Q: How does a nanobody grip a surface that mixes aromatic rings, charged side chains and exposed backbone? The target is a peptidyl-prolyl cis-trans isomerase from Gammaproteobacteria.

Target sequence: MIRFETSHGAFVVELFPKEAPITVENFQRYVDDGHFDGTIFHRIVPGFVIQGGGFTADFVNKRTRAPISNEAQNGLKNLRGTLSMARTSDINSATSQFFVNLADNAFLDHGPRDFGYAVFGRSPYGC

Starting nanobody: EVQLVESGGGVVQPGGSLRLSCVASRISIKGLMMAWYRQTPGNQRDWLATISEVGIRRYADSVKGRFTVSRDNAKNTVYLQMNSLRPEDTALYYCRDLDYNYWGQGTLVTVSS

This is the structural model for those sequences.
């Protein structure tokens, strides 16, 4: 369990370092740096996801480290309450932005049509 | 190459209105978060409004109630309706894609009597 602050209050997550070692290390470094302080969930799509970790309330980007390799083939599914890394169309472009699945979003999972989005944790409080 | 092109700027008297357009090419705005910013000389770009891919809108306090952001995905266009314009709204106005971080070149709005 780790705890970090956002503009929406404290957010507590369980991380999966065995399944997503690169992603968890990256996320932990951002937490340790206080990167998420003052960030918002800037993208909210009811019934699908909430996404944050990249913008402050006045929509200023937070500076990021280099992107990481995508661990979406780790066997974890984008189930309701899980955390996954946001990215561009480049599968290896994730930095600090993450989303919480508000539903079971199987189309985000690793497969033949899409490399998918790397699940690396879950929220014990749900959505 | 991806382009965002703003238009609709000009000179207007205080209390007037303008509608800005931002047309995207080589990228579809469907599925993207889009935003408007403005910049005065010597200052950083200030955020004004954001519209999500599902139409959720957010505004900076300085423009809330006066500006309205909207989108027309079929025309690949984002709009900023600016009402009750004030001299302090004089600036270069930019649209921005928040997902891939593309910026337009800006359109100038001058509010003066």
């Amino acid at each position: 369990m780790i705890r970090f602050e956002t503009s929406h209050g404290a957010f507590v997550v369980e991380l999966f370092p065995k399944e997503a070692p690169i992603t968890v290390e990256n996320f932990q470094r951002y937490v340790d740096d206080g990167h998420f302080d003052g960030t918002i969930f800037h993208r909210i799509v009811p019934g699908f996801v909430i996404q944050g970790g990249g913008f402050t309330a006045d929509f200023v980007n937070k500076r990021t480290r280099a992107p990481i390799s995508n661990e979406a083939q780790n066997g974890l599914k984008n189930l309701r309450g899980t955390l996954s890394m946001a990215r561009t169309s480049d599968i290896n472009s994730a930095t600090s932005q993450f989303f919480v699945n508000l539903a079971d979003n199987a189309f985000l999972d690793h497969g033949p049509r899409d490399f998918g989005y790397a699940v690396f944790g879950r929220s014990p409080y749900g959505c | 190459e991806v382009q965002l092109v703003e238009s609709g700027g000009g000179v207007v008297q205080p209390g007037g209105s303008l509608r800005l357009s931002c047309v995207a090419s080589r990228i579809s705005i469907k599925g993207l978060m889009m935003a408007w910013y403005r910049q005065t000389p010597g200052n950083q770009r200030d955020w004004l409004a954001t519209i999500s891919e599902v139409g959720i809108r957010r505004y900076a306090d300085s423009v809330k109630g006066r500006f309205t952001v909207s989108r027309d995905n079929a025309k690949n266009t984002v709009y900023l309706q600016m009402n009750s314009l004030r001299p302090e709204d004089t600036a270069l106005y930019y649209c921005r894609d928040l997902d891939y971080n593309y910026w337009g070149q800006g359109t100038l709005v001058t509010v003066s009597s």

A: It has to cover the greasy parts while replacing the hydrogen bonds that polar groups lose with their water. All structures here are computed, and every effect on binding is a judgment from a modelled interface, not a measurement. Numbering runs sequentially along each chain, without an antibody scheme.

Q: Each mutant edits the nanobody and is compared with the parent, the best design so far. How does Val54Ala, in CDR2, stack up?

A: Far behind, by prediction. Val54 only grazes the target's Ile44 and Val45, yet with alanine no reliable pose emerges. So light a contact hardly explains the loss; the branched side chain may also help shape the loop.

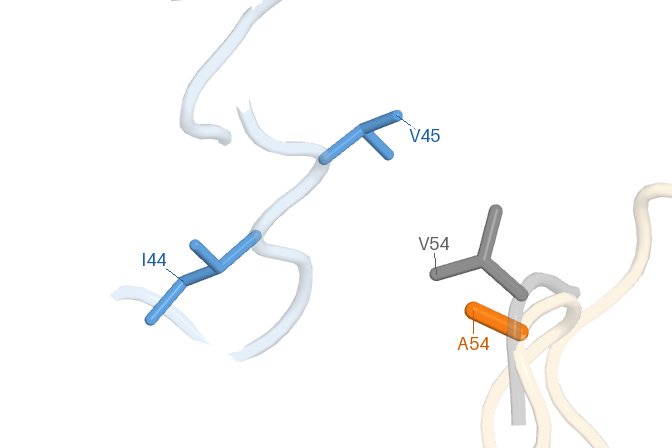
Val54Ala beside the target's Ile44 and Val45, with the old side chain gray, the new one orange and target residues blue. The close-ups each come from a single predicted structure, whose polar contacts are dashed; only those that persist from model to model count as bonds in the text.

Q: Does Thr50Asp + Arg58Lys show enhanced affinity?

A: No, predicted affinity is greatly diminished, and the docking becomes uncertain. Both CDR2 residues lie against the target's Phe59, and Arg58 also touches His42 and hydrogen-bonds to the backbone of Phe41. Aspartate would put a charge beside a phenyl ring, which could be costly, but the pair cannot show which edit is responsible.

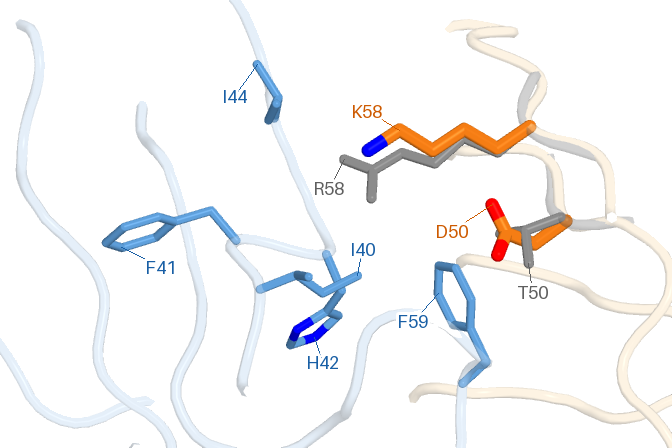
Thr50Asp + Arg58Lys laid onto the parent's pose, near the target's Phe41, His42 and Phe59.

Q: What is the impact of Arg58Lys alone?

A: Computed binding strength drops sharply, again without a trustworthy pose. Lysine keeps the charge but lacks arginine's flat guanidinium group, which can lie against rings and donate several hydrogen bonds. That suggests the patch formed by the target's Phe41, His42 and Phe59 needs more than a positive charge.

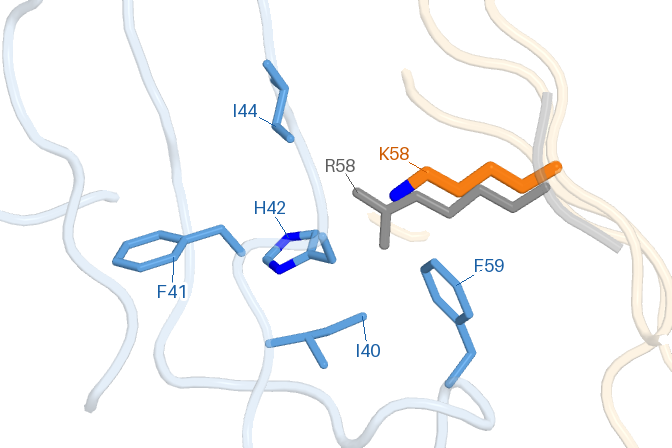
Arg58Lys with the target's Ile40, Phe41, His42, Ile44 and Phe59.

Q: Is Tyr100Gln, in CDR3, likely to strengthen binding?

A: Yes, the prediction improves. Tyrosine rests on the target's Thr88. Glutamine keeps that contact and adds a hydrogen bond to the backbone of Ser89, so a flexible amide seems to suit this polar loop. Elsewhere, the nanobody's Glu53 gains contact with the target's Val45. This mutant becomes the parent.

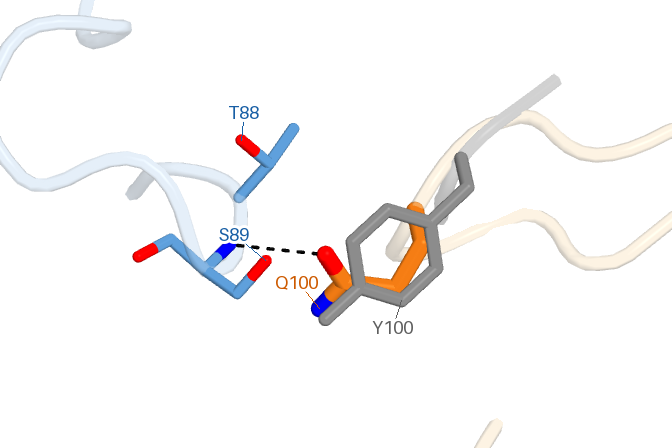
Tyr100Gln beside the target's Thr88 and Ser89.

Q: Where does Leu98Ser stand against that parent?

A: Far behind in the model, with no convincing placement on the target. Leu98, in CDR3, nestles against the target's Phe55 and Phe59. Serine is small and polar, and probably leaves both rings poorly covered.

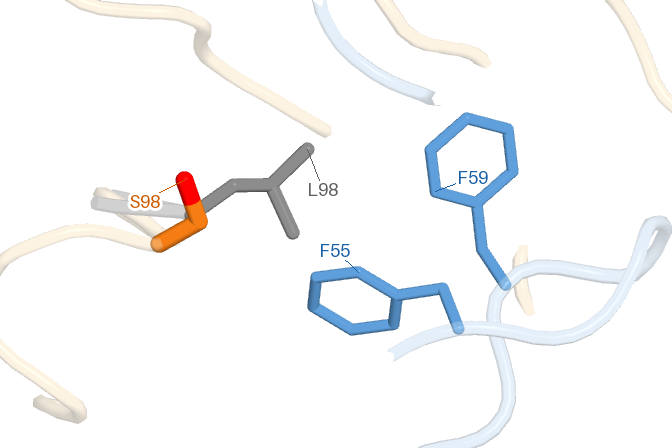
Leu98Ser laid onto the parent's pose, with the target's Phe55 and Phe59.

Q: Does Gly31Phe + Arg96Tyr enhance affinity?

A: Yes, predicted affinity is enhanced, and both edits are carried forward. In CDR1, position 31 just brushes the target's Arg43 before and after. In CDR3, Tyr96 keeps arginine's contact with the target's Phe55 but gives up its hydrogen bond to Asn61. Ring against ring may be a good match, though the contacts show no obvious gain and neither edit can take the credit alone.

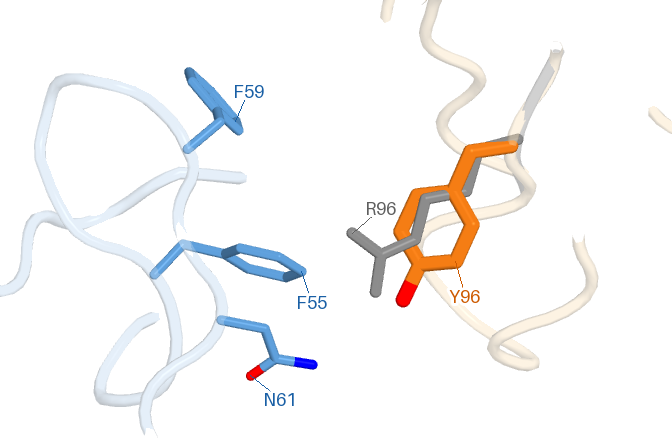
Arg96Tyr with the target's Phe55, Phe59 and Asn61.

Q: What does Glu53Arg do to binding strength?

A: It is predicted to fall steeply. Glu53, in CDR2, forms a salt bridge with the target's Arg43 and lies against both that residue and Val45. With the charge reversed, the nanobody adopts a different pose, plausibly repelled by Arg43. There Arg53 pairs with the target's Asp114 and hydrogen-bonds to Tyr117, but also sits near the like charge of Arg87. A new salt bridge need not mean a better interface.

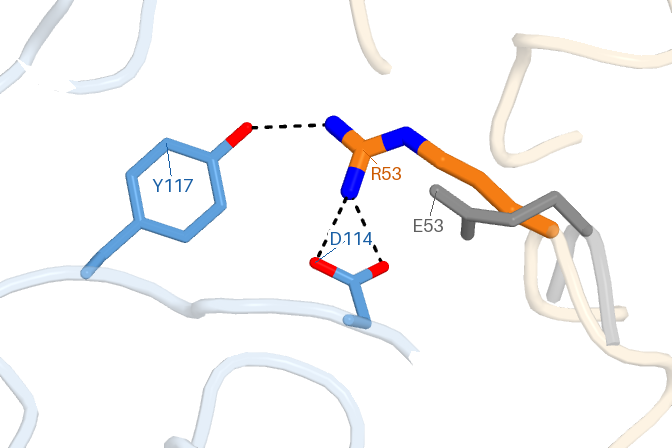
Glu53Arg with the target's Asp114 and Tyr117, the parent laid onto the mutant's pose.

Q: Is Val54Phe + Gln100Tyr likely to strengthen binding?

A: No, it probably weakens it a great deal, and the model finds no dependable pose. Phenylalanine adds bulk where valine skims the target's Ile44, Val45 and Pro46. Tyrosine removes the amide that bonds to the backbone of Ser89. Either change could contribute.

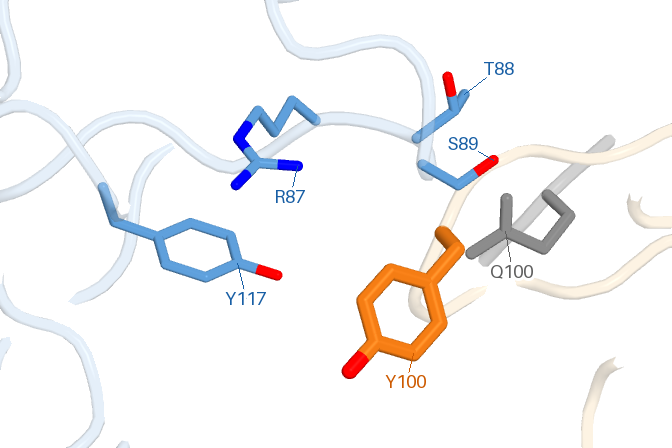
Gln100Tyr with the target's Arg87, Thr88, Ser89 and Tyr117.

Q: How does Tyr96Trp compare with the parent?

A: It is predicted to trail by a wide margin. Both side chains lie against the target's Phe55, so the contacts do not explain the difference. Perhaps the larger indole fits awkwardly, or tyrosine's hydroxyl matters.

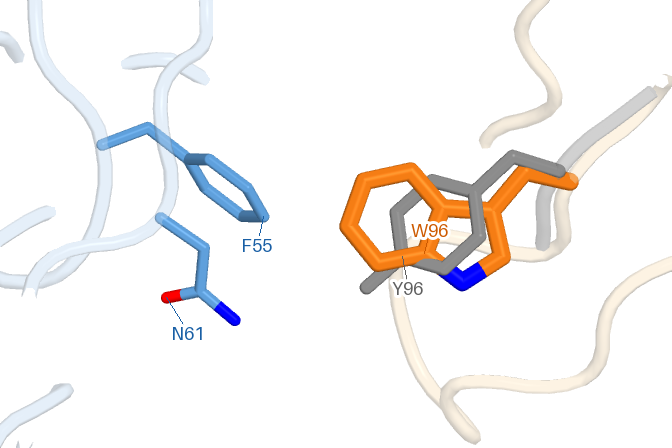
Tyr96Trp near the target's Phe55 and Asn61.

Q: Does Met33Ala + Asn101Arg show higher affinity?

A: No, modelled affinity is much lower and the pose is unreliable. Met33, in CDR1, covers the target's His42 and Arg43, which alanine would struggle to reach. Asn101, in CDR3, has only glancing contact with the target's Asn61 and Thr88, and arginine adds length and charge there. Lost methionine packing is a plausible cause, but the two effects are not separated.

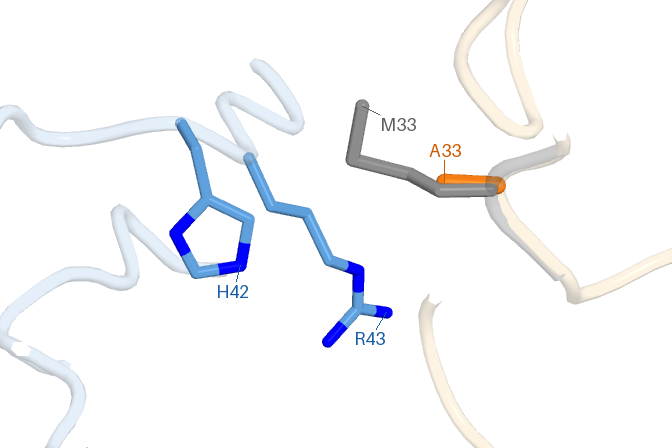
Met33Ala laid onto the parent's pose, beside the target's His42 and Arg43.

Q: What effect does Leu32Asn have?

A: Predicted binding strength increases, making this the new parent. Neither residue at this CDR1 position keeps a steady contact with the target, so contacts offer no explanation. Asparagine might favor a loop shape that presents the neighboring Met33 well, but that is conjecture.

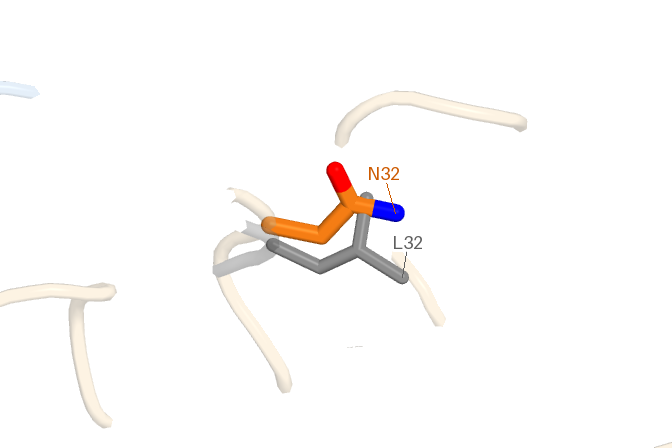
Leu32Asn, with no target residue close enough to be drawn.

Q: Is Phe31Gln + Gln100Asn likely to tighten binding?

A: No, it is expected to weaken it severely, with no credible docking. Phe31 only brushes the target's Arg43. In this parent, Gln100 rests on Thr88 and hydrogen-bonds to both the backbone and side chain of Ser89. Asparagine has the same amide on an arm one carbon shorter and may fall short, although losing the ring at 31 could also matter.

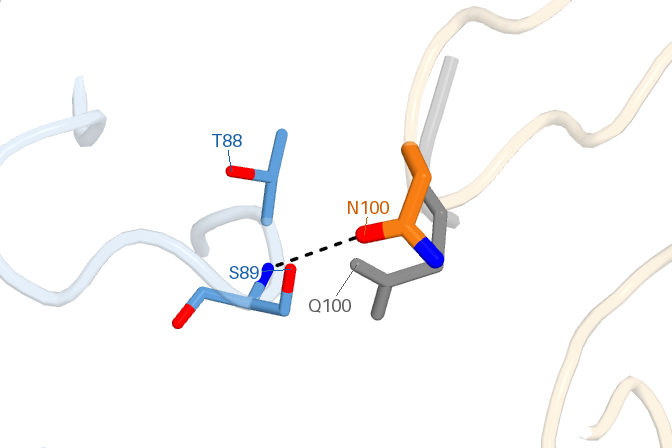
Gln100Asn with the target's Thr88 and Ser89.

Q: How does Glu53Asp stack up?

A: Behind the parent, by prediction. Aspartate keeps the salt bridge with the target's Arg43 but loses glutamate's packing against Arg43 and Val45. The charge seems to do part of the job, with the extra methylene supplying useful reach and nonpolar contact.

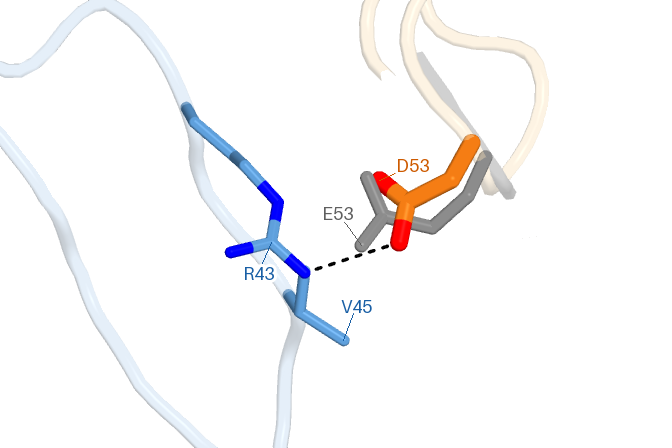
Glu53Asp beside the target's Arg43 and Val45.

Q: Does Tyr96Leu enhance affinity?

A: No, computed affinity is sharply diminished, and no pose is well supported. In this parent Tyr96 makes only faint contact with the target's Phe55 and Asn61, which leaves the size of the loss unexplained. Since tryptophan also fares badly, tyrosine's particular shape or hydroxyl may count for more than hydrophobicity.

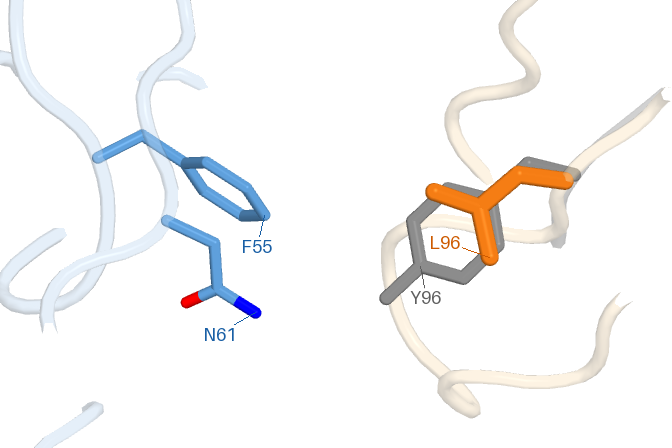
Tyr96Leu near the target's Phe55 and Asn61.

Q: What is the impact of Thr50His + Glu53Tyr?

A: A large predicted decrease in binding strength, with the placement left uncertain. Histidine puts a bigger, polar ring where threonine meets the target's Phe59, and tyrosine cannot form the salt bridge with Arg43. The other edits at 53 make the missing acid a reasonable suspect, but crowding at 50 is also possible.

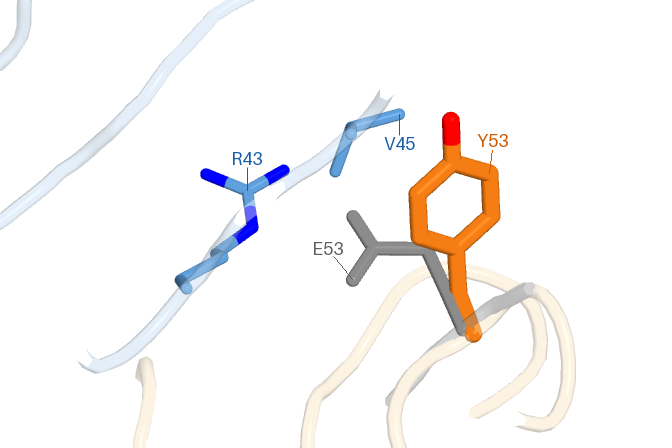
Glu53Tyr laid onto the parent's pose, with the target's Arg43 and Val45.

Q: Is Leu98Phe likely to strengthen binding?

A: No, it probably weakens it substantially. Phenylalanine keeps leucine's contacts with the target's Phe55 and Phe59 and adds His42, while the nanobody's Met33 now reaches Phe59. However, Gln100 loses its packing on the target's Thr88. The bigger ring may nudge CDR3 out of place. Together with the serine result, this suggests a hydrophobic spot sized for leucine.

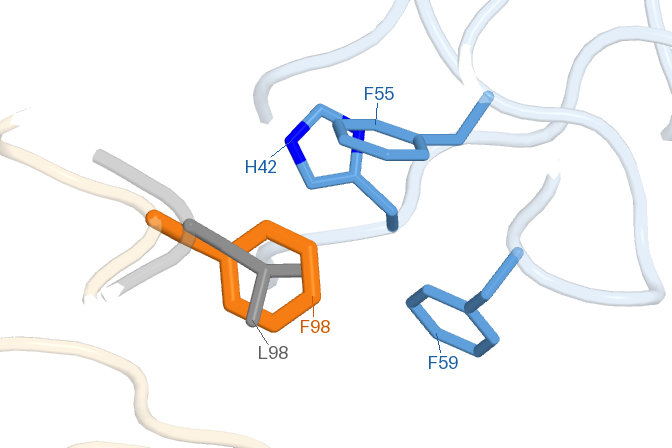
Leu98Phe among the target's His42, Phe55 and Phe59.

Q: Where does Gln100Tyr stand on its own?

A: Far behind the parent in the prediction. Tyrosine still rests on the target's Thr88, but the hydrogen bonds to Ser89 disappear. This reversal agrees with the earlier gain from glutamine and points to those bonds as its likely advantage.

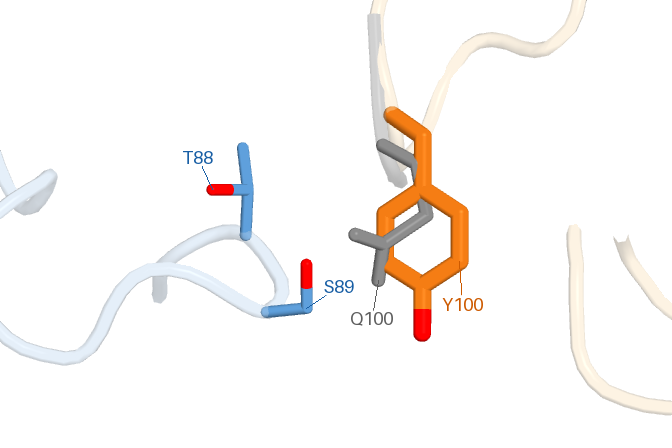
Gln100Tyr beside the target's Thr88 and Ser89.

Q: Does Val54Gly show enhanced affinity?

A: No, predicted affinity is greatly reduced. Glycine gives up valine's light touch on the target's Ile44, Val45 and Pro46, and the neighboring Glu53 loses contact with Val45. As with alanine, the result suggests that valine helps hold CDR2 in position.

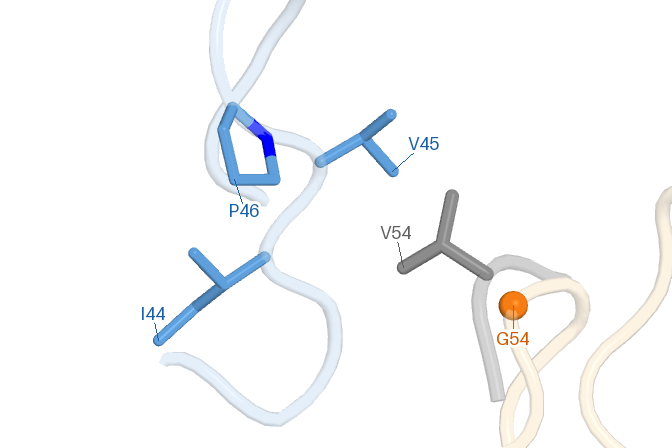
Val54Gly with the target's Ile44, Val45 and Pro46.

Q: Which design comes out best overall?

A: The one carrying Gly31Phe + Leu32Asn + Arg96Tyr + Tyr100Gln. It is predicted to bind far better than the start, and its interface is modelled with confidence.

Its sequence: EVQLVESGGGVVQPGGSLRLSCVASRISIKFNMMAWYRQTPGNQRDWLATISEVGIRRYADSVKGRFTVSRDNAKNTVYLQMNSLRPEDTALYYCYDLDQNYWGQGTLVTVSS

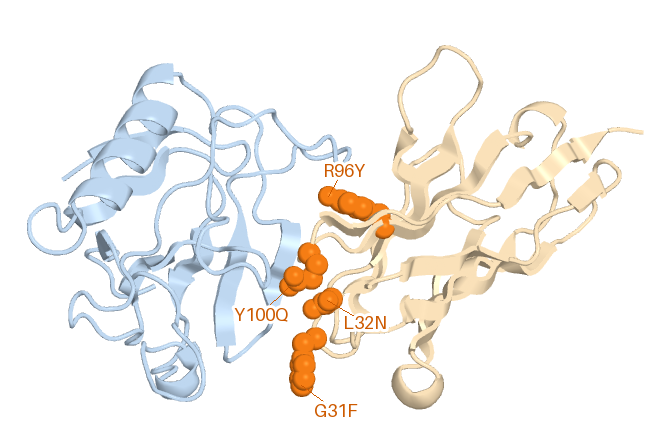
The whole final complex, with the target pale blue, the nanobody pale orange and side chains that differ from the start as orange spheres.

Q: What does this target want from a binder?

A: The predictions favor close-fitting cover for its Phe55 and Phe59. The nanobody's Leu98 meets both rings, while Trp47, Thr50 and Arg58 gather around Phe59 and Tyr37 hydrogen-bonds to its backbone. The framework residues Tyr37 and Trp47 are never edited, so their importance is inferred from contacts alone. Arginine is preferred to lysine at 58, although its bond to the target's Phe41 is absent from the final model.

Around the target's Arg43, they favor a long acid, Glu53, with Met33 covering Arg43 and His42. At the target's Thr88 and Ser89, they favor Gln100, an amide with enough reach to hydrogen-bond. Val54, Tyr96 and Asn32 are also preferred despite little or no direct contact, while Phe31 is supported only as part of a pair.

The changes they disfavor are reversing the charge or shortening the acid at 53, trimming 54, putting serine or phenylalanine at 98, exchanging Tyr96 for leucine or tryptophan, and restoring tyrosine at 100. Even a conservative swap or an added contact can lower predicted binding here, so a side chain's length and shape deserve as much attention as its chemical class.